Biochemist: The target is a ParB-like nuclease domain-containing protein from Pseudomonadota.

Target sequence: MPTENQSHPPLISSQRHLDPETVRRKAQNFKVFVVRTVELELRGRRYRMLIDGHHNLSAARLVGAEPTWRGPAPKFDRLIRRTPPDEFERFMINNLTDSDWYFVETGEVVQELLPRA

Starting minibinder: MSEIEREVEELIRQIREAKNKEELRRLMKRAFNLLKEYIRENGLAEVFLRHVELAEGMFDENRNFPEDELKSAKRYYARMLQKLVEQIFQ

The predicted pose of the binder on its target:
């Protein structure tokens, strides 16, 4: 029987500026909080990178519910799979954000993923 | 500056000022289509087309956001397009 690995890849996000009203509404009205991530090794470290459900995650945390974790939707998953890995890595580091990548648990910026390493 | 680059820059400005999600979606789709058209017409490397397709895929992943998320979405996707323009035209 497998035991849970305490070194699970940390959860990171690039969407820091969420709408509080939307978070509250989802927290009040939703029973299921779908959150989609992709797991990548970037610059020597693995991360779980949020790609969808940023408000859902915040809403789940407000009410103490566990998110329903999913990978990319099938269409997007297929697109990712046919992309050369170094190109997808570059896209994820450089093409996203209203903010730098940050650790969801602490709010700290992921220094090793800043563009100017 | 090409006319397509200028048009996409104008779309980015309009996206930051979008008043509802239907306008945001329309402007984003137009921007993605213009970028793809430019890449194909000018024979740019396939990696540029793949990056625009990836950006469009992420946008489509989030397609049913409620109107309350509009402020966050405008900021997020305007920045995404800005980075694509920097890669494609610079």
């Amino acid at each position: 029987m497998p035991t849970e690995n305490q070194s699970h890849p940390p959860l990171i996000s690039s969407q820091r500026h969420l709408d509080p009203e939307t978070v509250r509404r989802k927290a009040q009205n939703f029973k299921v909080f779908v959150v989609r991530t992709v797991e990548l090794e970037l610059r020597g470290r693995r991360y779980r990178m949020l790609i969808d459900g940023h408000h859902n995650l915040s809403a789940a945390r407000l009410v103490g519910a566990e998110p329903t974790w999913r990978g990319p939707a099938p269409k997007f998953d297929r697109l990712i799979r046919r992309t050369p890995p170094d190109e997808f890595e570059r896209f994820m580091i450089n093409n996203l954000t209203d903010s730098d990548w940050y650790f969801v648990e602490t709010g700290e910026v992921v220094q090793e993923l800043l563009p100017r390493a | 500056m090409s006319e397509i680059e200028r048009e996409v820059e104008e779309l980015i400005r309009q996206i930051r000022e979008a008043k509802n999600k239907e306008e945001l979606r329309r402007l984003m789709k137009r921007a993605f289509n213009l970028l793809k058209e430019y890449i194909r017409e000018n024979g740019l490397a396939e990696v540029f087309l793949r990056h625009v397709e990836l950006a469009e895929g992420m946008f489509d992943e989030n397609r049913n956001f409620p109107e309350d998320e509009l402020k966050s979405a405008k900021r997020y996707y305007a920045r995404m397009l800005q980075k694509l323009v920097e890669q494609i035209f610079q």

Structural biologist: All structures and binding effects here are model predictions, not experimental findings.

Biochemist: What would you expect p.His51Ala with p.Glu53Pro to do to binding?

Structural biologist: Probably weaken it greatly; no reliable pose emerges. In the binder's third helix, His51 hydrogen-bonds to the backbone of target Glu87 and rests against target Phe91, while Glu53 only grazes the target. Alanine cannot make that bond and proline tends to break helices, so either could be responsible.

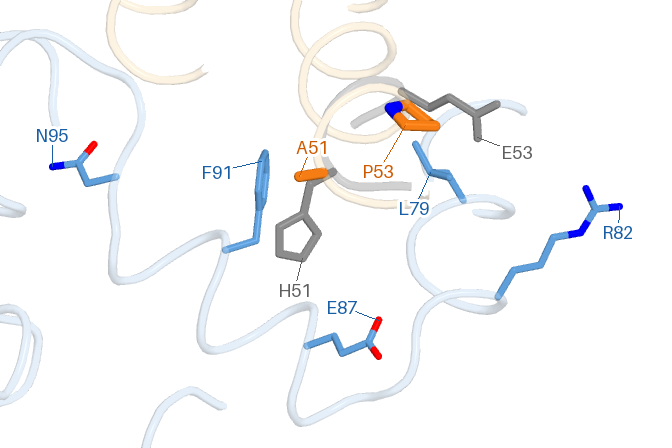
Binder edits p.His51Ala and p.Glu53Pro near target Leu79, Glu87 and Phe91, with old side chains gray, new ones orange and target residues blue. Here and below, any dashes link polar atoms that lie close in one sampled model; the text follows the consensus of the predictions, so the two can differ.

Biochemist: How would you classify p.Pro66Lys?

Structural biologist: Strongly affinity-reducing in the prediction, with no dependable pose. This loop proline has no steady target contact, but its rigidity may position neighboring binder residues that do.

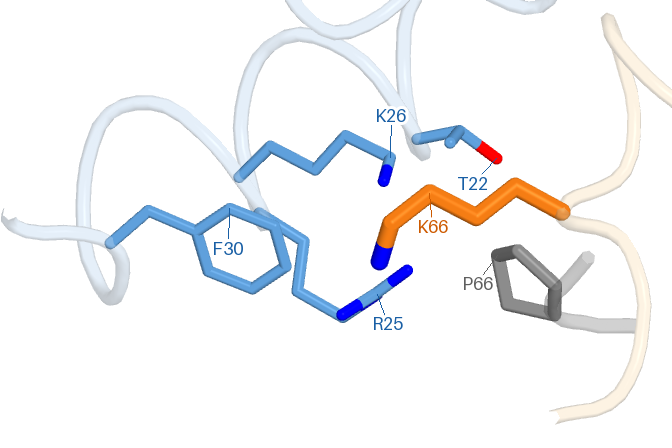
p.Pro66Lys, overlaid on the earlier pose, near target Thr22, Arg25 and Lys26.

Biochemist: Characterise the outcome of p.Leu84Lys.

Structural biologist: Impaired predicted binding. Leu84, in the binder's fourth helix, has no steady target contact. Lysine gains a hydrogen bond to target Asn95, but binder Arg75 loses its bond to target His17, perhaps reflecting a shifted helix.

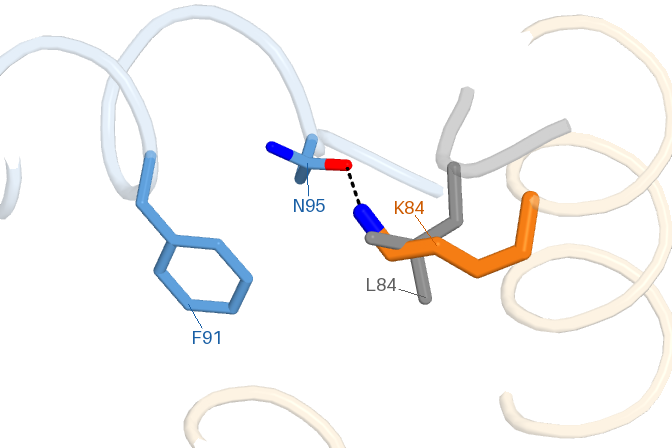
p.Leu84Lys beside target Phe91 and Asn95.

Biochemist: Suppose p.Glu53Leu were introduced. What would happen?

Structural biologist: Binding would probably weaken sharply, and the placement becomes uncertain. Glutamate only brushes target Leu79, so the contacts don't explain this. Both variants replacing it fare badly.

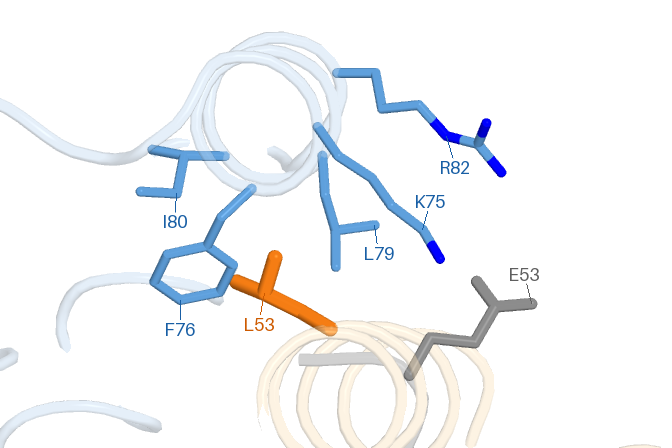
p.Glu53Leu, overlaid on the earlier pose, near target Lys75, Leu79 and Arg82.

Biochemist: What do you expect from p.Arg50Tyr with p.Lys71Ile?

Structural biologist: Probably much weaker binding, without a trustworthy pose. Binder Arg50 forms a salt bridge with target Glu87, which uncharged tyrosine cannot replace. That is a plausible cause, though binder Lys71, lightly touching target Asp19, changes too.

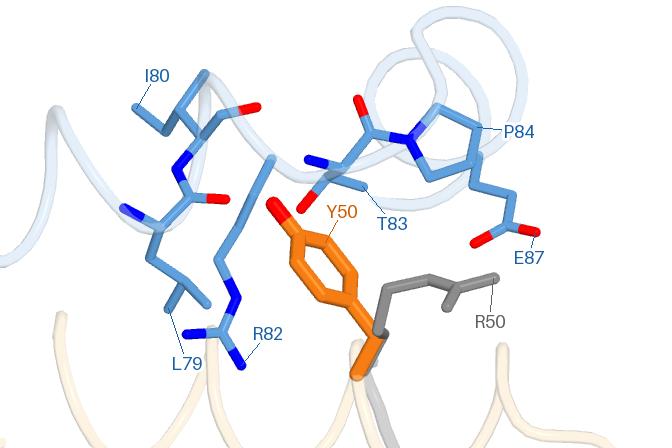
p.Arg50Tyr, overlaid on the earlier pose, near target Pro84 and Glu87.

Biochemist: Where would you class p.Leu54Phe?

Structural biologist: As strongly affinity-reducing, by prediction. Leu54, in the third helix, nestles against target Leu79, Phe88 and Phe91. Phenylalanine keeps those partners and adds target Thr83, while binder Glu61 loses its salt bridge to target Arg36. The ring may be too bulky for this hydrophobic patch.

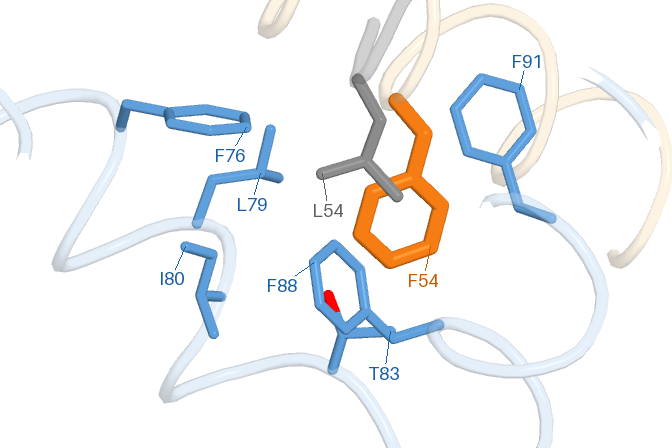
p.Leu54Phe among target Leu79, Thr83, Phe88 and Phe91.

Biochemist: How would you characterise p.Asn62Ala?

Structural biologist: Essentially unchanged predicted binding. Asparagine lies against target Asp52, whereas alanine just skims it and target Ile51, suggesting this contact matters little. Binder Glu61 again loses target Arg36, so that loss alone is unlikely to explain the previous result.

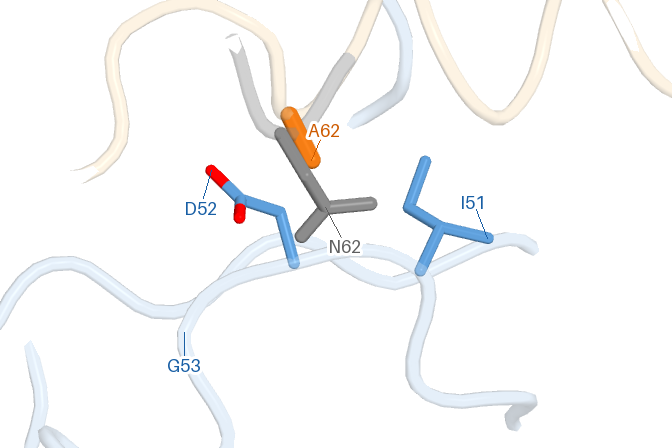
p.Asn62Ala beside target Ile51 and Asp52.

Biochemist: Suppose the binder carried p.Pro66Gln and p.Arg79Leu?

Structural biologist: Binding would probably fall steeply, with no convincing pose. Arg79, in the fourth helix, lies against target Thr97 and Asp98, a polar surface ill suited to leucine. But replacing the loop proline alone is already damaging, so leucine's share is unclear.

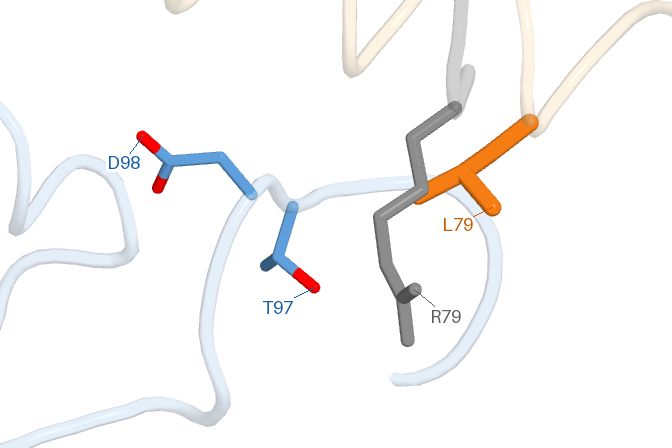
p.Arg79Leu, overlaid on the earlier pose, near target Thr97 and Asp98.

Biochemist: What might p.Met58Leu do to binding?

Structural biologist: Probably strengthen it. Methionine, in the third helix, touches target Ile51, Phe76 and Phe91. Leucine gives up Phe91, while binder Glu61 gains packing against target Ile51 and Pro72. The less flexible side chain may seat the helix better. This becomes the best design so far.

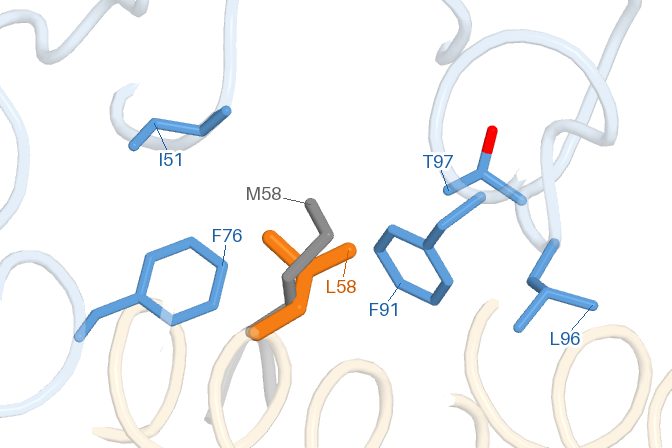
p.Met58Leu among target Ile51, Phe76 and Phe91.

Biochemist: On that background, classify p.Asn62Tyr with p.Gln87Trp.

Structural biologist: Predicted to be neutral. Tyrosine retains contact with target Asp52 but loses asparagine's hydrogen bond to the backbone of target Ile51. Binder position 87 stays peripheral, grazing target Arg90 instead of Asn94 and Leu96. Neither ring seems to find a pocket, and neither is kept.

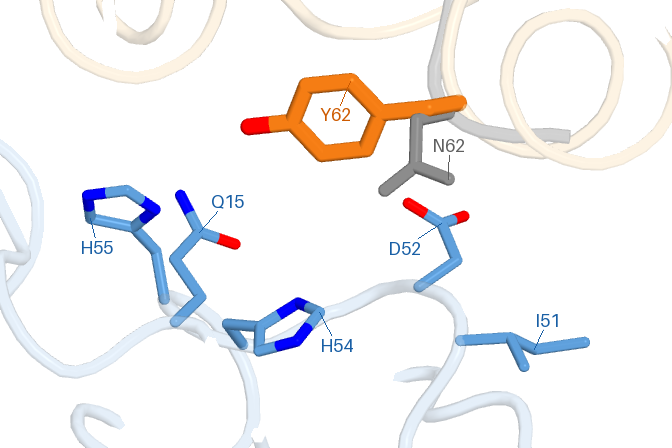
p.Asn62Tyr near target Ile51, Asp52 and His55.

Biochemist: Characterise p.Gly57Leu with p.Asp68Ser.

Structural biologist: Severely impaired predicted binding, with no settled pose. Binder Gly57 lies close to target Phe76 and Leu79, where leucine may not fit. In the binder's loop, serine cannot reproduce Asp68's salt bridge to target Arg25. Either could account for it.

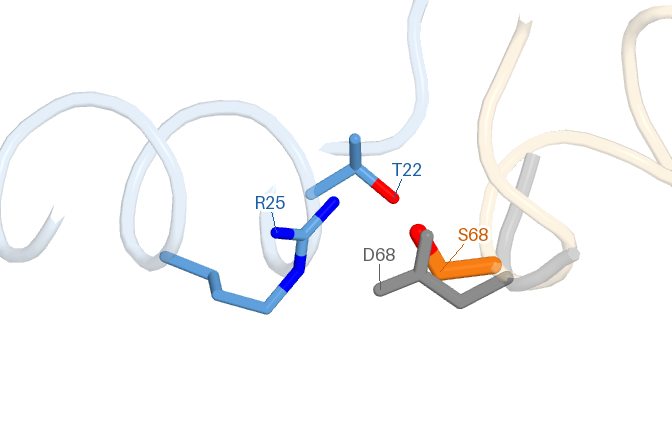
p.Asp68Ser, overlaid on the earlier pose, near target Thr22 and Arg25.

Biochemist: Suppose we introduced p.Glu67Asp?

Structural biologist: Binding would probably weaken. Neither side chain steadily touches the target from this loop position, although binder Glu61 loses contact with target Ile51. The contacts offer no clear explanation.

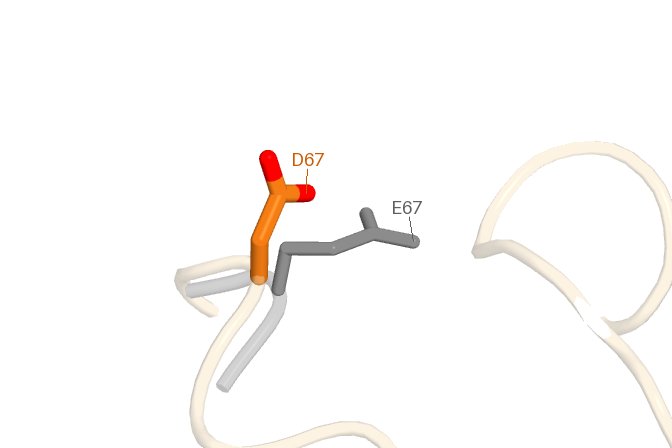
p.Glu67Asp, with no target residue close enough to be drawn.

Biochemist: What would you expect of p.Asp60Lys with p.Arg75Lys?

Structural biologist: Probably weaker binding. Reversing the charge at binder position 60 removes a salt bridge to target Lys75. At binder position 75, lysine still touches target His17 but loses arginine's hydrogen bond to it and salt bridge to target Asp98. Both losses may contribute.

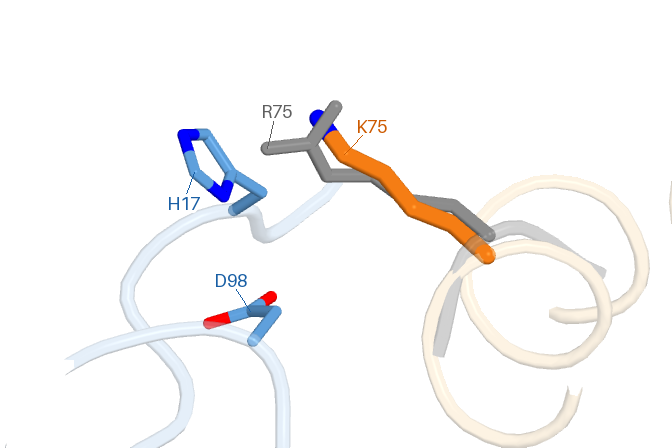
p.Arg75Lys beside target His17 and Asp98.

Biochemist: How do you classify p.Glu61Met with p.Phe65Asn?

Structural biologist: Affinity-enhancing, in the model. Glu61, in the third helix, pairs with target Arg36 and hydrogen-bonds to the backbone of target Ala73, but sits near negatively charged target Asp52. Methionine gives up those bonds and sheds the repulsion, still packing against target Ile51, Pro72, Ala73 and Phe76. In the loop, phenylalanine has no steady contact, while asparagine brushes target Lys26 and Asp52. Credit cannot be divided, and both edits enter the best design so far.

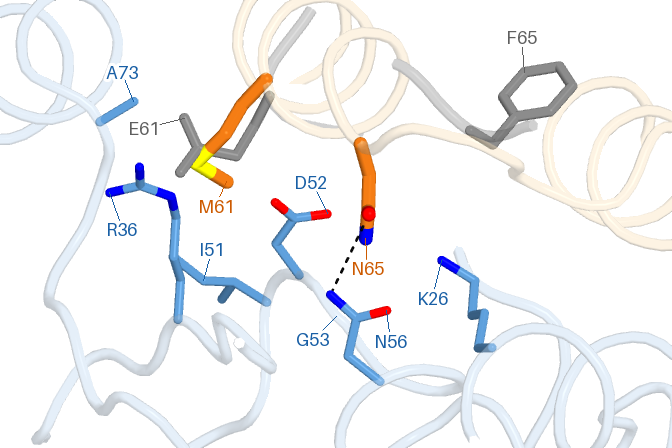
p.Glu61Met and p.Phe65Asn near target Lys26, Arg36, Ile51 and Asp52.

Biochemist: Characterise adding p.Asn65Lys and p.Glu69Gln.

Structural biologist: Improved predicted binding. Lysine turns a glancing loop contact into a salt bridge with target Asp52. Binder Glu69 hydrogen-bonds to target Thr22 but lies near target Asp19, a like charge; neutral glutamine bonds to target Lys26 and His55 instead. Binder Leu58 also regains target Phe91. Better charge matching may explain the gain, though neither edit is isolated. Both carry forward.

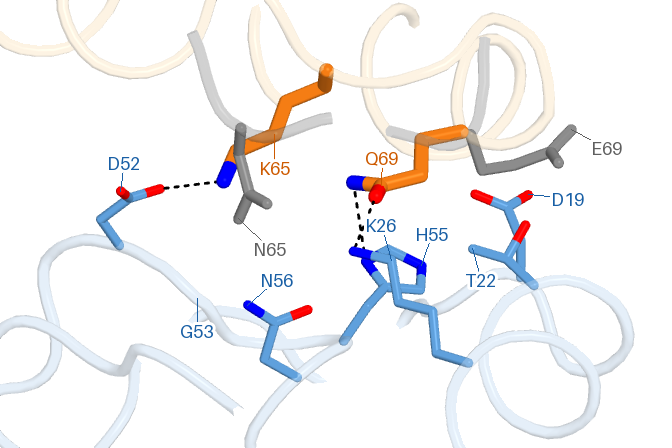
p.Asn65Lys and p.Glu69Gln near target Asp19, Lys26, Asp52 and His55.

Biochemist: Suppose p.Tyr76Asn came next?

Structural biologist: Binding would probably weaken against the best design so far. Tyrosine, in the fourth helix, spans target Gln15 and Thr97. Asparagine gains a hydrogen bond to Gln15 but loses Thr97, suggesting the ring's broad packing is worth more.

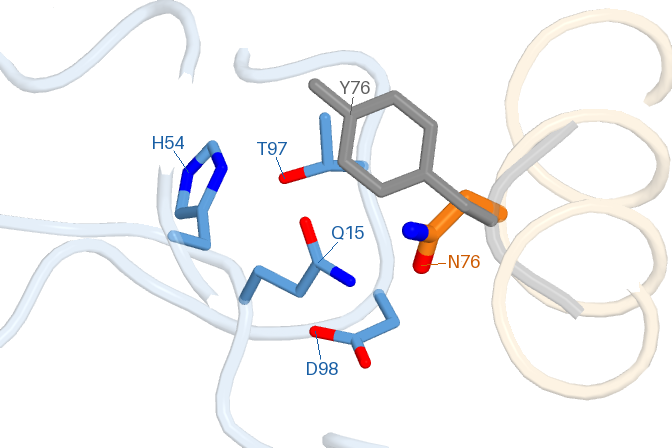
p.Tyr76Asn near target Gln15 and Thr97.

Biochemist: What would you expect from p.Val47Thr together with p.Tyr76Asn?

Structural biologist: Probably weaker binding. In the third helix, threonine swaps valine's packing against target Glu87 for a hydrogen bond. Asparagine now only skims target Gln15, Leu96 and Asp98. Losing tyrosine is costly by itself, and threonine does not make up for it.

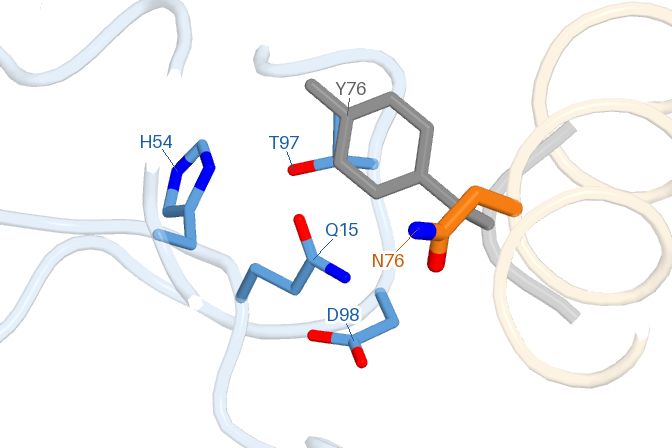
p.Tyr76Asn near target Gln15, Thr97 and Asp98.

Biochemist: Which design is best overall?

Structural biologist: The one carrying p.Met58Leu, p.Glu61Met, p.Phe65Lys and p.Glu69Gln. It is predicted to bind far better than the start, with a confidently modelled interface.

Final sequence: MSEIEREVEELIRQIREAKNKEELRRLMKRAFNLLKEYIRENGLAEVFLRHVELAEGLFDMNRNKPEDQLKSAKRYYARMLQKLVEQIFQ

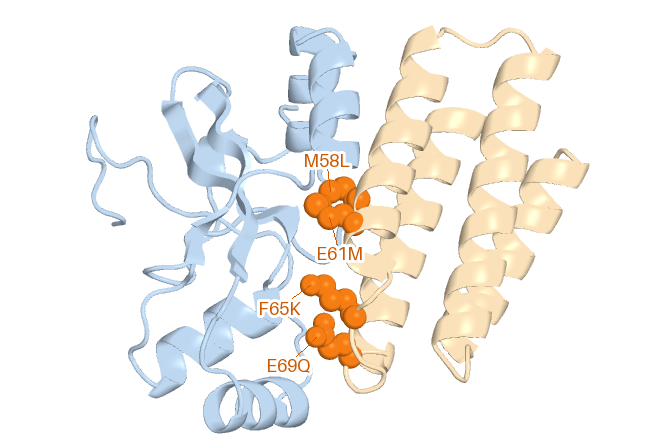
The final complex, with the target pale blue, the binder pale orange and side chains that differ from the start as orange spheres.

Biochemist: What does this target want from a binder?

Structural biologist: The predictions favor a hydrophobic third-helix face, with binder Leu54, Ala55, Leu58 and Met61 covering target Ile51, Phe76, Leu79, Phe88 and Phe91. Around it they favor matched polar groups: binder Arg50 and His51 at target Glu87, binder Asp60 at target Lys75, and the binder's loop residues Lys65, Asp68 and Gln69 at target Asp52, Arg25 and Lys26, respectively. On the fourth helix, they favor Tyr76 across target Gln15 and Thr97, with Arg75 and Arg79 reaching target Asp98. Several of these preferences rest on paired edits.

They argue against an aromatic ring at binder position 54, a small side chain at 76, lysine at 84 and, tentatively, acids at 61 and 69. Binder position 62 appears tolerant, but Glu53, Pro66 and Glu67 are best retained despite scarcely touching the target.